Scientist: A tyrosine stands out on one helix of this target, a DNA-binding response regulator from Bacillaceae, with a leucine, a methionine and several arginines nearby. The sequence may cover just one domain.

The target is: MGKRILVAEDEVRISHLLKMYLERETYTVELVADGELALKKALSESFDLIILDILMPGRDGFSVLEEVRKTKTTPVIMLSAKGESQDLKRGEELGANEYILKPFSPRDVVTKINALLS

The starting design, a 74-residue minibinder with two helices, is: HRRRRRRRREAEEEFREFDRQILRAMERYEREIERAEEAARRAGRDGSRVRRLRREMRRYLEEAERELRRILRQ

Predicted starting complex, target first:
Amino acid sequence: MGKRILVAEDEVRISHLLKMYLERETYTVELVADGELALKKALSESFDLIILDILMPGRDGFSVLEEVRKTKTTPVIMLSAKGESQDLKRGEELGANEYILKPFSPRDVVTKINALLS
Amino acid sequence: HRRRRRRRREAEEEFREFDRQILRAMERYEREIERAEEAARRAGRDGSRVRRLRREMRRYLEEAERELRRILRQ
């Protein structure tokens, strides 16, 4: 049984590509496209890792991370847009485990996930 | 006779090249969209070029998903 990953990314085509890469590594992947659903699933379901875009409709990724960290230590990788100042520092303060800058290679994302879950 | 091991190595090489091409394409589209957004703001225009570029990027990614499926079935 592969580990379970939540991917919160509002660009559906990117999240579909990520899912295909991750399933090749035998992960089970659930996709969400907005921050409120991301939070709801992260709190109500058990995931081994969460990939979390900072900019999402509804609730932003920092707010999701802050709420998740009240009750969970699940590894979180933040997706950050290039040119956003100080997002890295804020994510570290809120308890993110890793960062990936957009645009990104899906293979690099898989490599970071494998390292966190090894 | 067939060489299944050779075909698997070729598919893996295709996968690695696919990954590099996806990254380059996403970088190019994001730069073009940023430029179009800035130009629309400066000119006070509606951003129809931005919408066209986003549609082109989505179409590219749809084709990329189909190609990735082909590569992974090998």
């Amino acid at each position: 049984m592969g580990k379970r990953i939540l991917v919160a990314e509002d660009e559906v085509r990117i999240s579909h590509l990520l899912k295909m890469y991750l399933e090749r590594e035998t992960y089970t992947v659930e996709l969400v496209a907005d921050g409120e659903l991301a939070l709801k699933k992260a709190l109500s379901e058990s995931f081994d890792l969460i990939i979390l875009d900072i900019l999402m409709p509804g609730r932003d990724g920092f707010s999701v991370l802050e709420e998740v960290r009240k009750t969970k230590t699940t590894p979180v990788i933040m997706l950050s847009a290039k040119g956003e100042s100080q997002d890295l520092k804020r994510g570290e303060e809120l308890g993110a485990n890793e960062y990936i800058l957009k645009p990104f290679s899906p293979r690099d994302v898989v490599t970071k996930i494998n390292a966190l879950l090894s | 006779h067939r060489r299944r091991r050779r075909r698997r190595r070729e598919a893996e090489e295709e996968f690695r090249e696919f990954d590099r091409q996806i990254l380059r394409a996403m970088e190019r589209y994001e730069r073009e969209i940023e430029r179009a957004e800035e130009a629309a703001r400066r000119a006070g225009r509606d951003g129809s070029r931005v919408r066209r570029l986003r549609r082109e990027m989505r179409r590219y990614l749809e084709e990329a998903e189909r190609e990735l499926r082909r590569i992974l079935r090998q």

Colleague: That tyrosine is the target's Tyr21, beside Leu17 and Met20. The site also takes in Arg13, Arg24 and the stretch from Pro103 to Arg107. All structures and effects here come from prediction, with no binding measured. Each variant is compared with the reference, the best design so far.

Scientist: On the binder's second helix, Glu62 lies against the target's Arg13 and forms a salt bridge with it. What does glutamate 62 to arginine do?

Colleague: It ranks higher and becomes the reference. Arg62 still leans on Arg13, now with like charges close together. The salt bridge seems dispensable, but the contacts don't explain the gain.

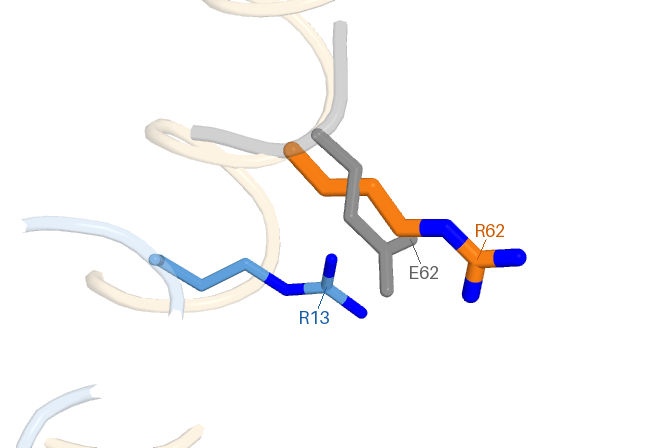
Glutamate 62 to arginine beside the target's Arg13, with the old side chain gray, the new one orange and target residues blue. Each close-up shows one of several predicted models, with close polar atoms joined by dashes; the discussion ignores those that don't recur across predictions.

Scientist: The binder's Leu61 also touches Arg13, and its Leu72 rests on the target's Arg24. What about leucine 61 to glutamine with leucine 72 to glutamate?

Colleague: Predicted binding is far weaker, so neither is kept. The binder has no reliable placement. Losing nonpolar contact at both ends of the site may be responsible, though this pair can't show which edit matters.

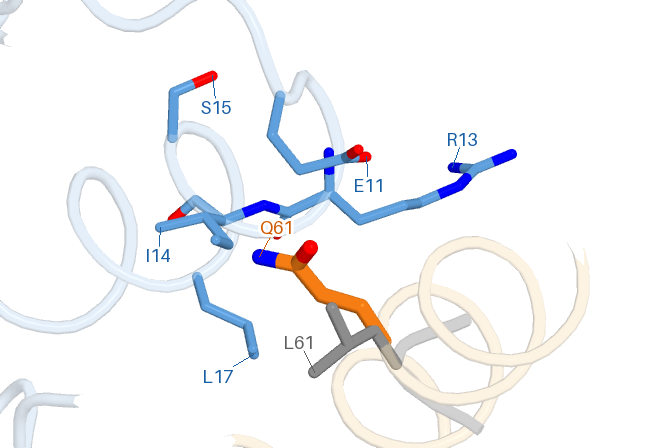
Leucine 61 to glutamine, overlaid on the earlier pose, near the target's Glu11, Arg13, Ile14 and Leu17.

Scientist: On the first helix, take phenylalanine 15 to leucine, aspartate 19 to glycine and isoleucine 22 to glutamine. Phe15 covers the target's Tyr21 and Arg24, and Ile22 grazes its Pro106. Asp19 hydrogen bonds to Tyr21, Ser105 and the backbone of Arg107.

Colleague: That variant ranks far lower and is dropped, its position on the target uncertain. Glycine can't make those side-chain hydrogen bonds and tends to loosen helices, which makes it a suspect, although the other edits may contribute.

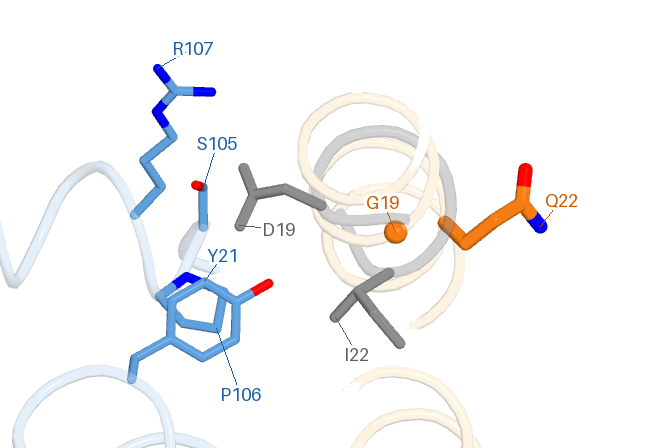
Aspartate 19 to glycine and isoleucine 22 to glutamine, overlaid on the earlier pose, near the target's Tyr21 and Ser105 to Arg107.

Scientist: Suppose we combine arginine 16 to glutamate, arginine 58 to glutamate and leucine 61 to isoleucine. Arg16 lies against the target's Arg107, Arg58 forms a salt bridge with its Glu11, and Leu61 meets Arg13.

Colleague: Predicted affinity decreases sharply, and the reference stands. No dependable pose emerges. Glu16 might suit Arg107, but Glu58 would face another acid, and isoleucine branches closer to the backbone than leucine. Any of these could matter.

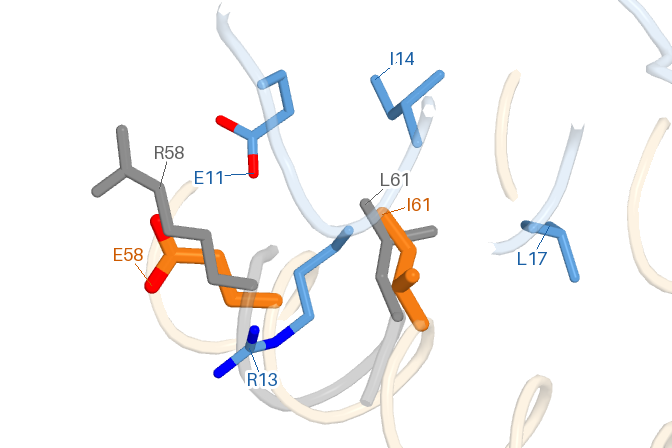
Leucine 61 to isoleucine and arginine 58 to glutamate, with the target's Glu11, Arg13, Ile14 and Leu17.

Scientist: And isoleucine 22 to tyrosine with arginine 62 to leucine? Ile22 hardly reaches Pro106, while Arg62 sits against Arg13.

Colleague: This is a much better predicted binder, and both edits carry forward. Tyr22 lies against the target's Leu17 and Pro106, and Leu62 keeps the Arg13 contact. Elsewhere, Leu72 gains the target's Met20, while Arg58 stops pressing on Glu11 and the binder's Glu65 loses a salt bridge to Arg13. The ring plausibly fills a nonpolar gap, though removing a like charge may also help.

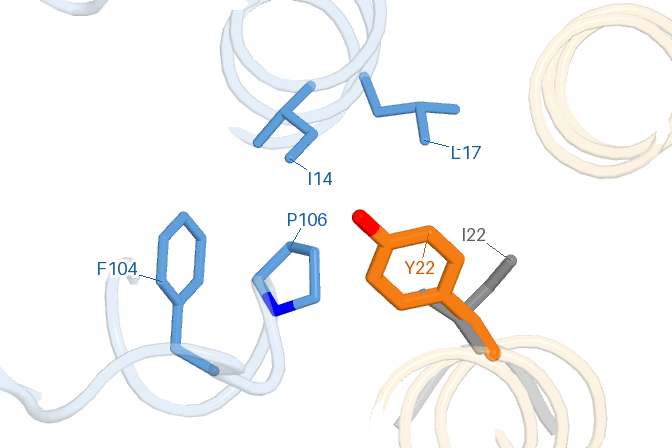
Isoleucine 22 to tyrosine among the target's Ile14, Leu17, Phe104 and Pro106.

Scientist: With Tyr22 on Leu17 and Pro106, consider tyrosine 22 to histidine, leucine 23 to arginine and glutamate 65 to aspartate. Leu23 contacts the target's Phe104, and Glu65 brushes its His16, Leu17 and Met20.

Colleague: The combination is predicted to be severely damaging and is discarded. It yields no trustworthy pose. A smaller, more polar ring and a new charge probably suit this nonpolar patch badly, and aspartate is less comfortable in helices than glutamate.

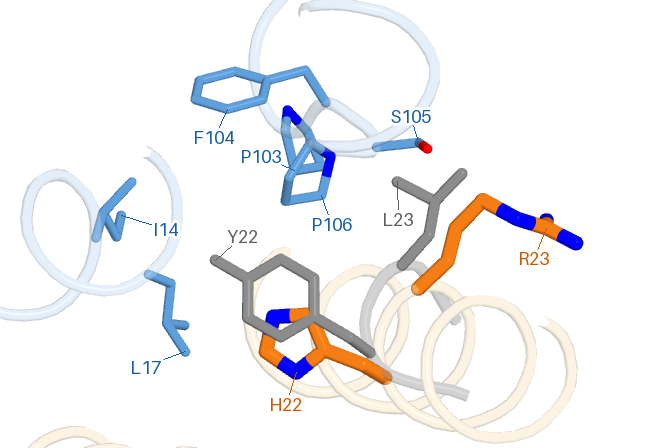
Tyrosine 22 to histidine and leucine 23 to arginine, overlaid on the earlier pose, near the target's Leu17 and Pro103 to Pro106.

Scientist: What of phenylalanine 15 to methionine alone, where the ring covers Tyr21 and Arg24?

Colleague: Predicted affinity increases, giving a new reference. Met15 touches the same partners, perhaps fitting them more easily with its flexible chain. Meanwhile the binder's Arg8 comes close to Arg24, and Arg58 loses its salt bridge with Glu11.

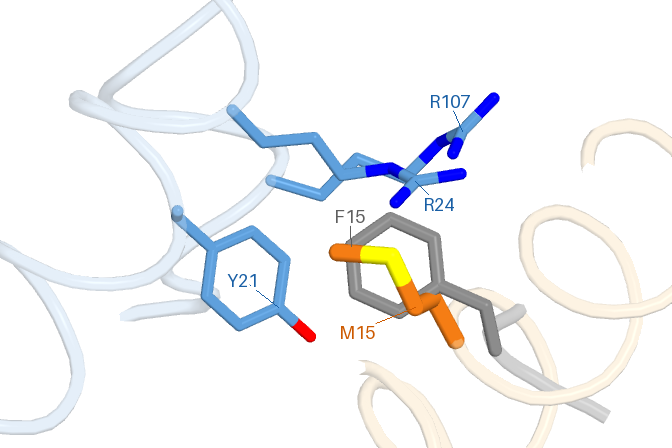
Phenylalanine 15 to methionine beside the target's Tyr21, Arg24 and Arg107.

Scientist: The binder's Glu12 forms a salt bridge with Arg24, and its Ala64 just reaches Leu17. How do glutamate 12 to tyrosine and alanine 64 to glutamate fare?

Colleague: They rank far lower and are left behind. The prediction can't settle on a pose. Tyrosine gives up the charge pairing, and Glu64 would bring an acid near a nonpolar residue. Either could explain it.

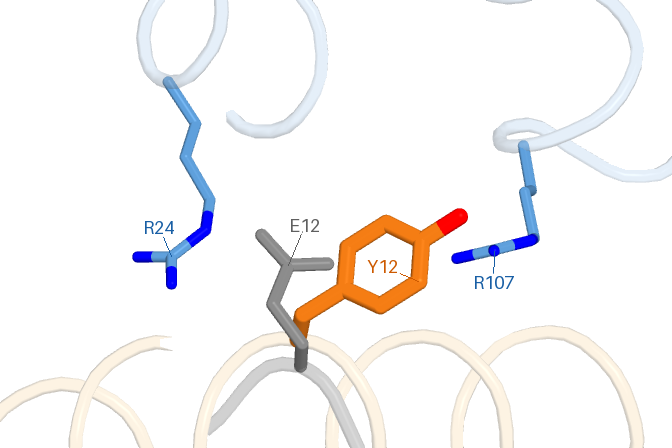
Glutamate 12 to tyrosine, overlaid on the earlier pose, near the target's Arg24 and Arg107.

Scientist: Then consider glutamate 12 to lysine, leucine 23 to isoleucine and arginine 69 to leucine. Glu12 pairs with Arg24, Leu23 sits on Pro103 and Phe104, and Arg69 lies on Met20.

Colleague: Predicted binding is much weaker, so the reference stays. Ile23 and Leu69 keep their predecessors' partners, but Lys12 makes no lasting contact. Reversing the charge opposite Arg24 is the likeliest cause, though it isn't isolated.

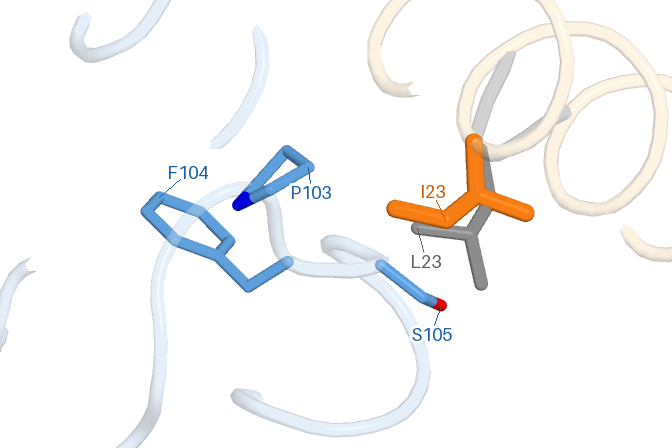
Leucine 23 to isoleucine beside the target's Pro103, Phe104 and Ser105.

Scientist: The binder's Phe18 rests against Tyr21. What happens with phenylalanine 18 to valine?

Colleague: That edit alone makes a far poorer predicted binder, and it is rejected. No convincing pose remains. Valine is probably too short to replace the ring against Tyr21, and it favors helices less.

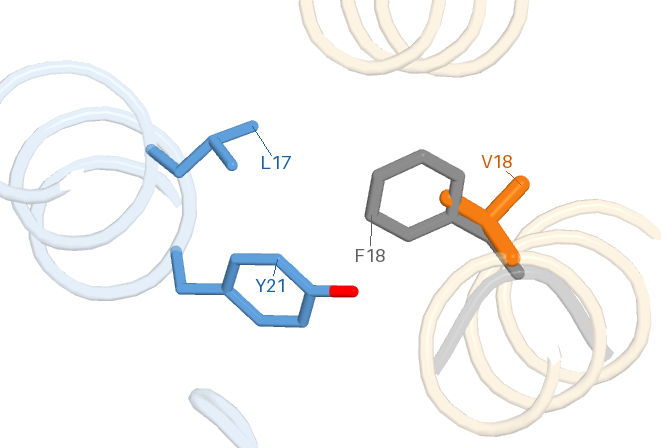
Phenylalanine 18 to valine near the target's Leu17 and Tyr21.

Scientist: And phenylalanine 18 to tyrosine, at that same contact with Tyr21?

Colleague: It ranks lower, though less drastically, so Phe18 stays. Tyr18 still meets Tyr21. A ring seems to preserve the pose, while the added hydroxyl may be awkward in nonpolar surroundings.

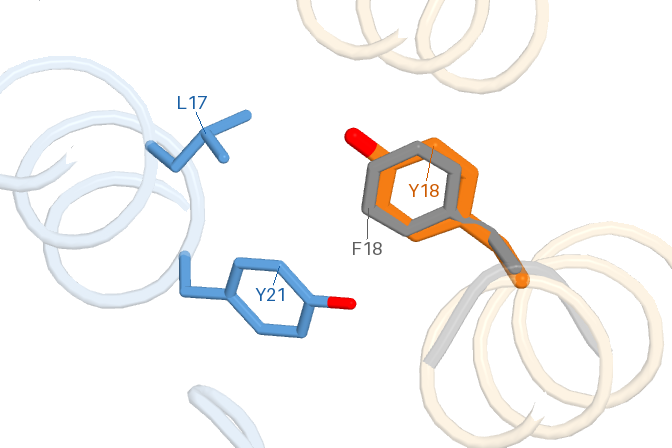
Phenylalanine 18 to tyrosine near the target's Leu17 and Tyr21.

Scientist: What about arginine 8 to tryptophan, leucine 61 to serine and leucine 72 to aspartate? Arg8 is near Arg24, Leu72 touches it, and Leu61 now spans the target's Glu11, Arg13 and Ile14.

Colleague: Predicted affinity falls steeply, and none is retained. The binding position becomes uncertain. Short polar side chains may leave gaps where the leucines were, but the bulky tryptophan could also interfere.

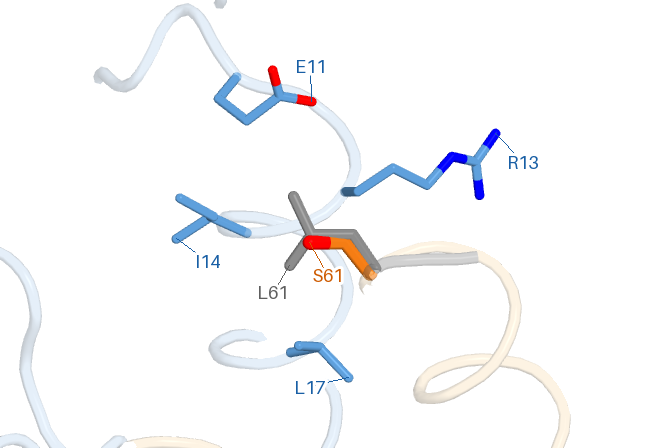
Leucine 61 to serine, overlaid on the earlier pose, near the target's Glu11, Arg13, Ile14 and Leu17.

Scientist: Take arginine 8 to serine, arginine 42 to asparagine and leucine 62 to arginine. Arg8 neighbors Arg24, Arg42 has no regular target contact, and Leu62 touches Arg13.

Colleague: These are predicted to be tolerated, ranking about level, and the reference is unchanged. Ser8 skims Arg24, Asn42 stays clear, Arg62 lies along Arg13, and Phe18 picks up Leu17. These positions look permissive, unless opposing effects cancel.

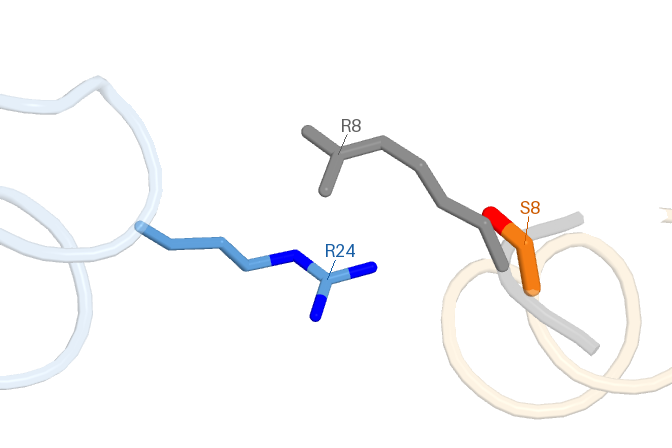
Arginine 8 to serine beside the target's Arg24.

Scientist: How does leucine 61 to glutamine do by itself, given Leu61's contacts with Glu11, Arg13 and Ile14?

Colleague: Predicted binding is essentially unchanged, and Leu61 remains. Gln61 keeps only Arg13, while Phe18 gains Leu17 and the binder's Leu68 loses it. So leucine seems optional here. That shifts suspicion in the earlier pair toward Glu72, although the reference has changed since.

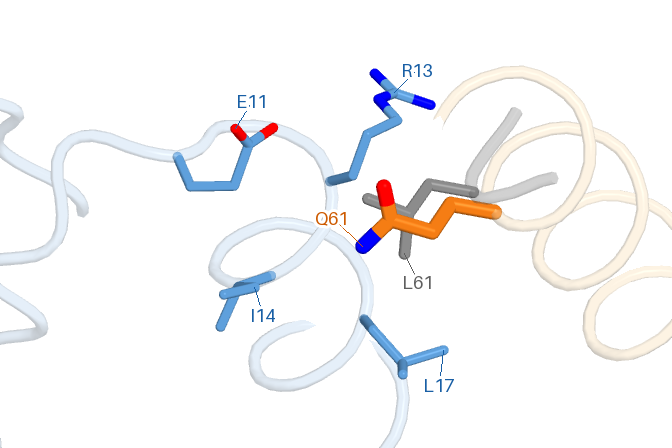
Leucine 61 to glutamine with the target's Glu11, Arg13, Ile14 and Leu17.

Scientist: Consider alanine 11 to isoleucine, leucine 23 to isoleucine and leucine 62 to arginine. The binder's Ala11 scarcely touches Arg24, Leu23 covers Pro103 and Phe104, and Leu62 meets Arg13.

Colleague: The set is predicted to be advantageous and becomes the reference. Each new residue keeps much the same contacts, and Met15 gains a backbone hydrogen bond with Tyr21. A subtly better fit is possible, but no single edit earns the credit. Ile23 being acceptable here strengthens the earlier case against Lys12.

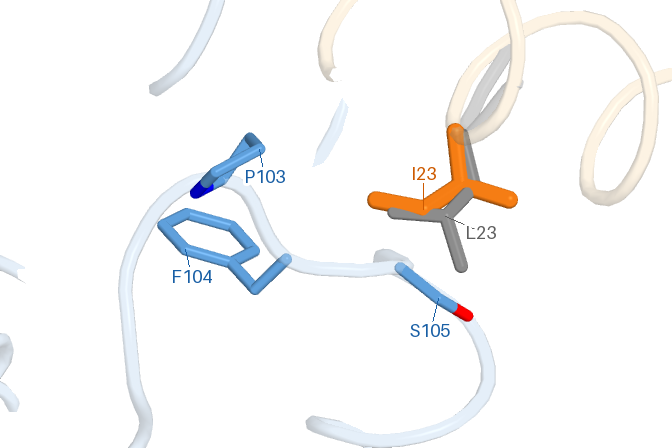
Leucine 23 to isoleucine with the target's Pro103, Phe104 and Ser105.

Scientist: What about glutamate 12 to aspartate, arginine 69 to isoleucine and leucine 72 to valine? Glu12 pairs with Arg24, Arg69 touches Met20, and Leu72 reaches both Met20 and Arg24.

Colleague: This ranks higher, and all three are kept. Asp12 preserves the salt bridge, Ile69 covers His16 as well as Met20, and Ile23 adds Ser105. Val72 has no consistent target contact, so that contact seems expendable. Nonpolar packing at 69 may account for the gain, but the edits aren't separated.

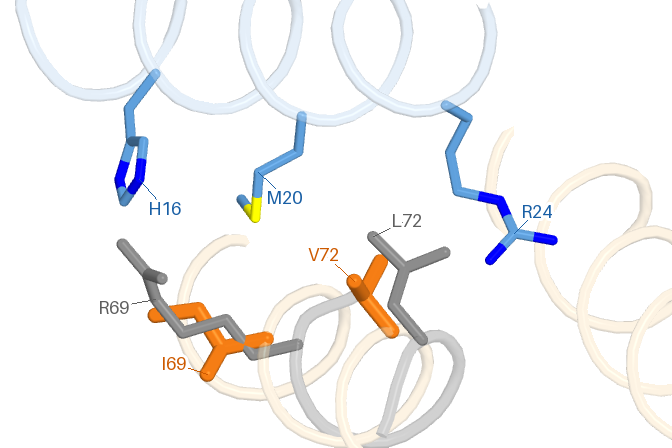
Arginine 69 to isoleucine and leucine 72 to valine near the target's His16, Met20 and Arg24.

Scientist: Which design comes out best overall?

Colleague: That last variant, which ranks far above the start and has a confidently predicted interface. Its sequence is: HRRRRRRRREIDEEMREFDRQYIRAMERYEREIERAEEAARRAGRDGSRVRRLRREMRRYLREAERELIRIVRQ

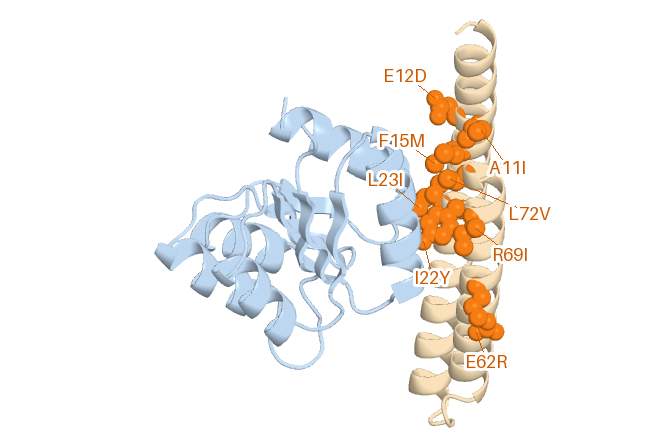
The final complex, with the target pale blue, the binder pale orange and side chains that differ from the start as orange spheres.

Scientist: So what does this target want from a binder?

Colleague: The predictions favor a nonpolar center. On the binder, that means Phe18 and flexible Met15 against the target's Tyr21, Tyr22 across Leu17 and Pro106, and isoleucine or leucine at 23 on Pro103 and Phe104. Leu68 and Ile69 cover Met20 from the second helix. Around that center, they favor an acid at 12 facing Arg24 and Asp19 hydrogen bonding to Ser105 and the Arg107 backbone. Near Arg13, positions 61 and 62 accept some variety, with arginine preferred over glutamate at 62.

The clearest things to avoid are shrinking Phe18 to valine or giving it a hydroxyl. With less certainty, because those edits came in groups, the predictions also disfavor losing the acid at 12, glycine at 19, a charge at 23, and acids at 64 or 72.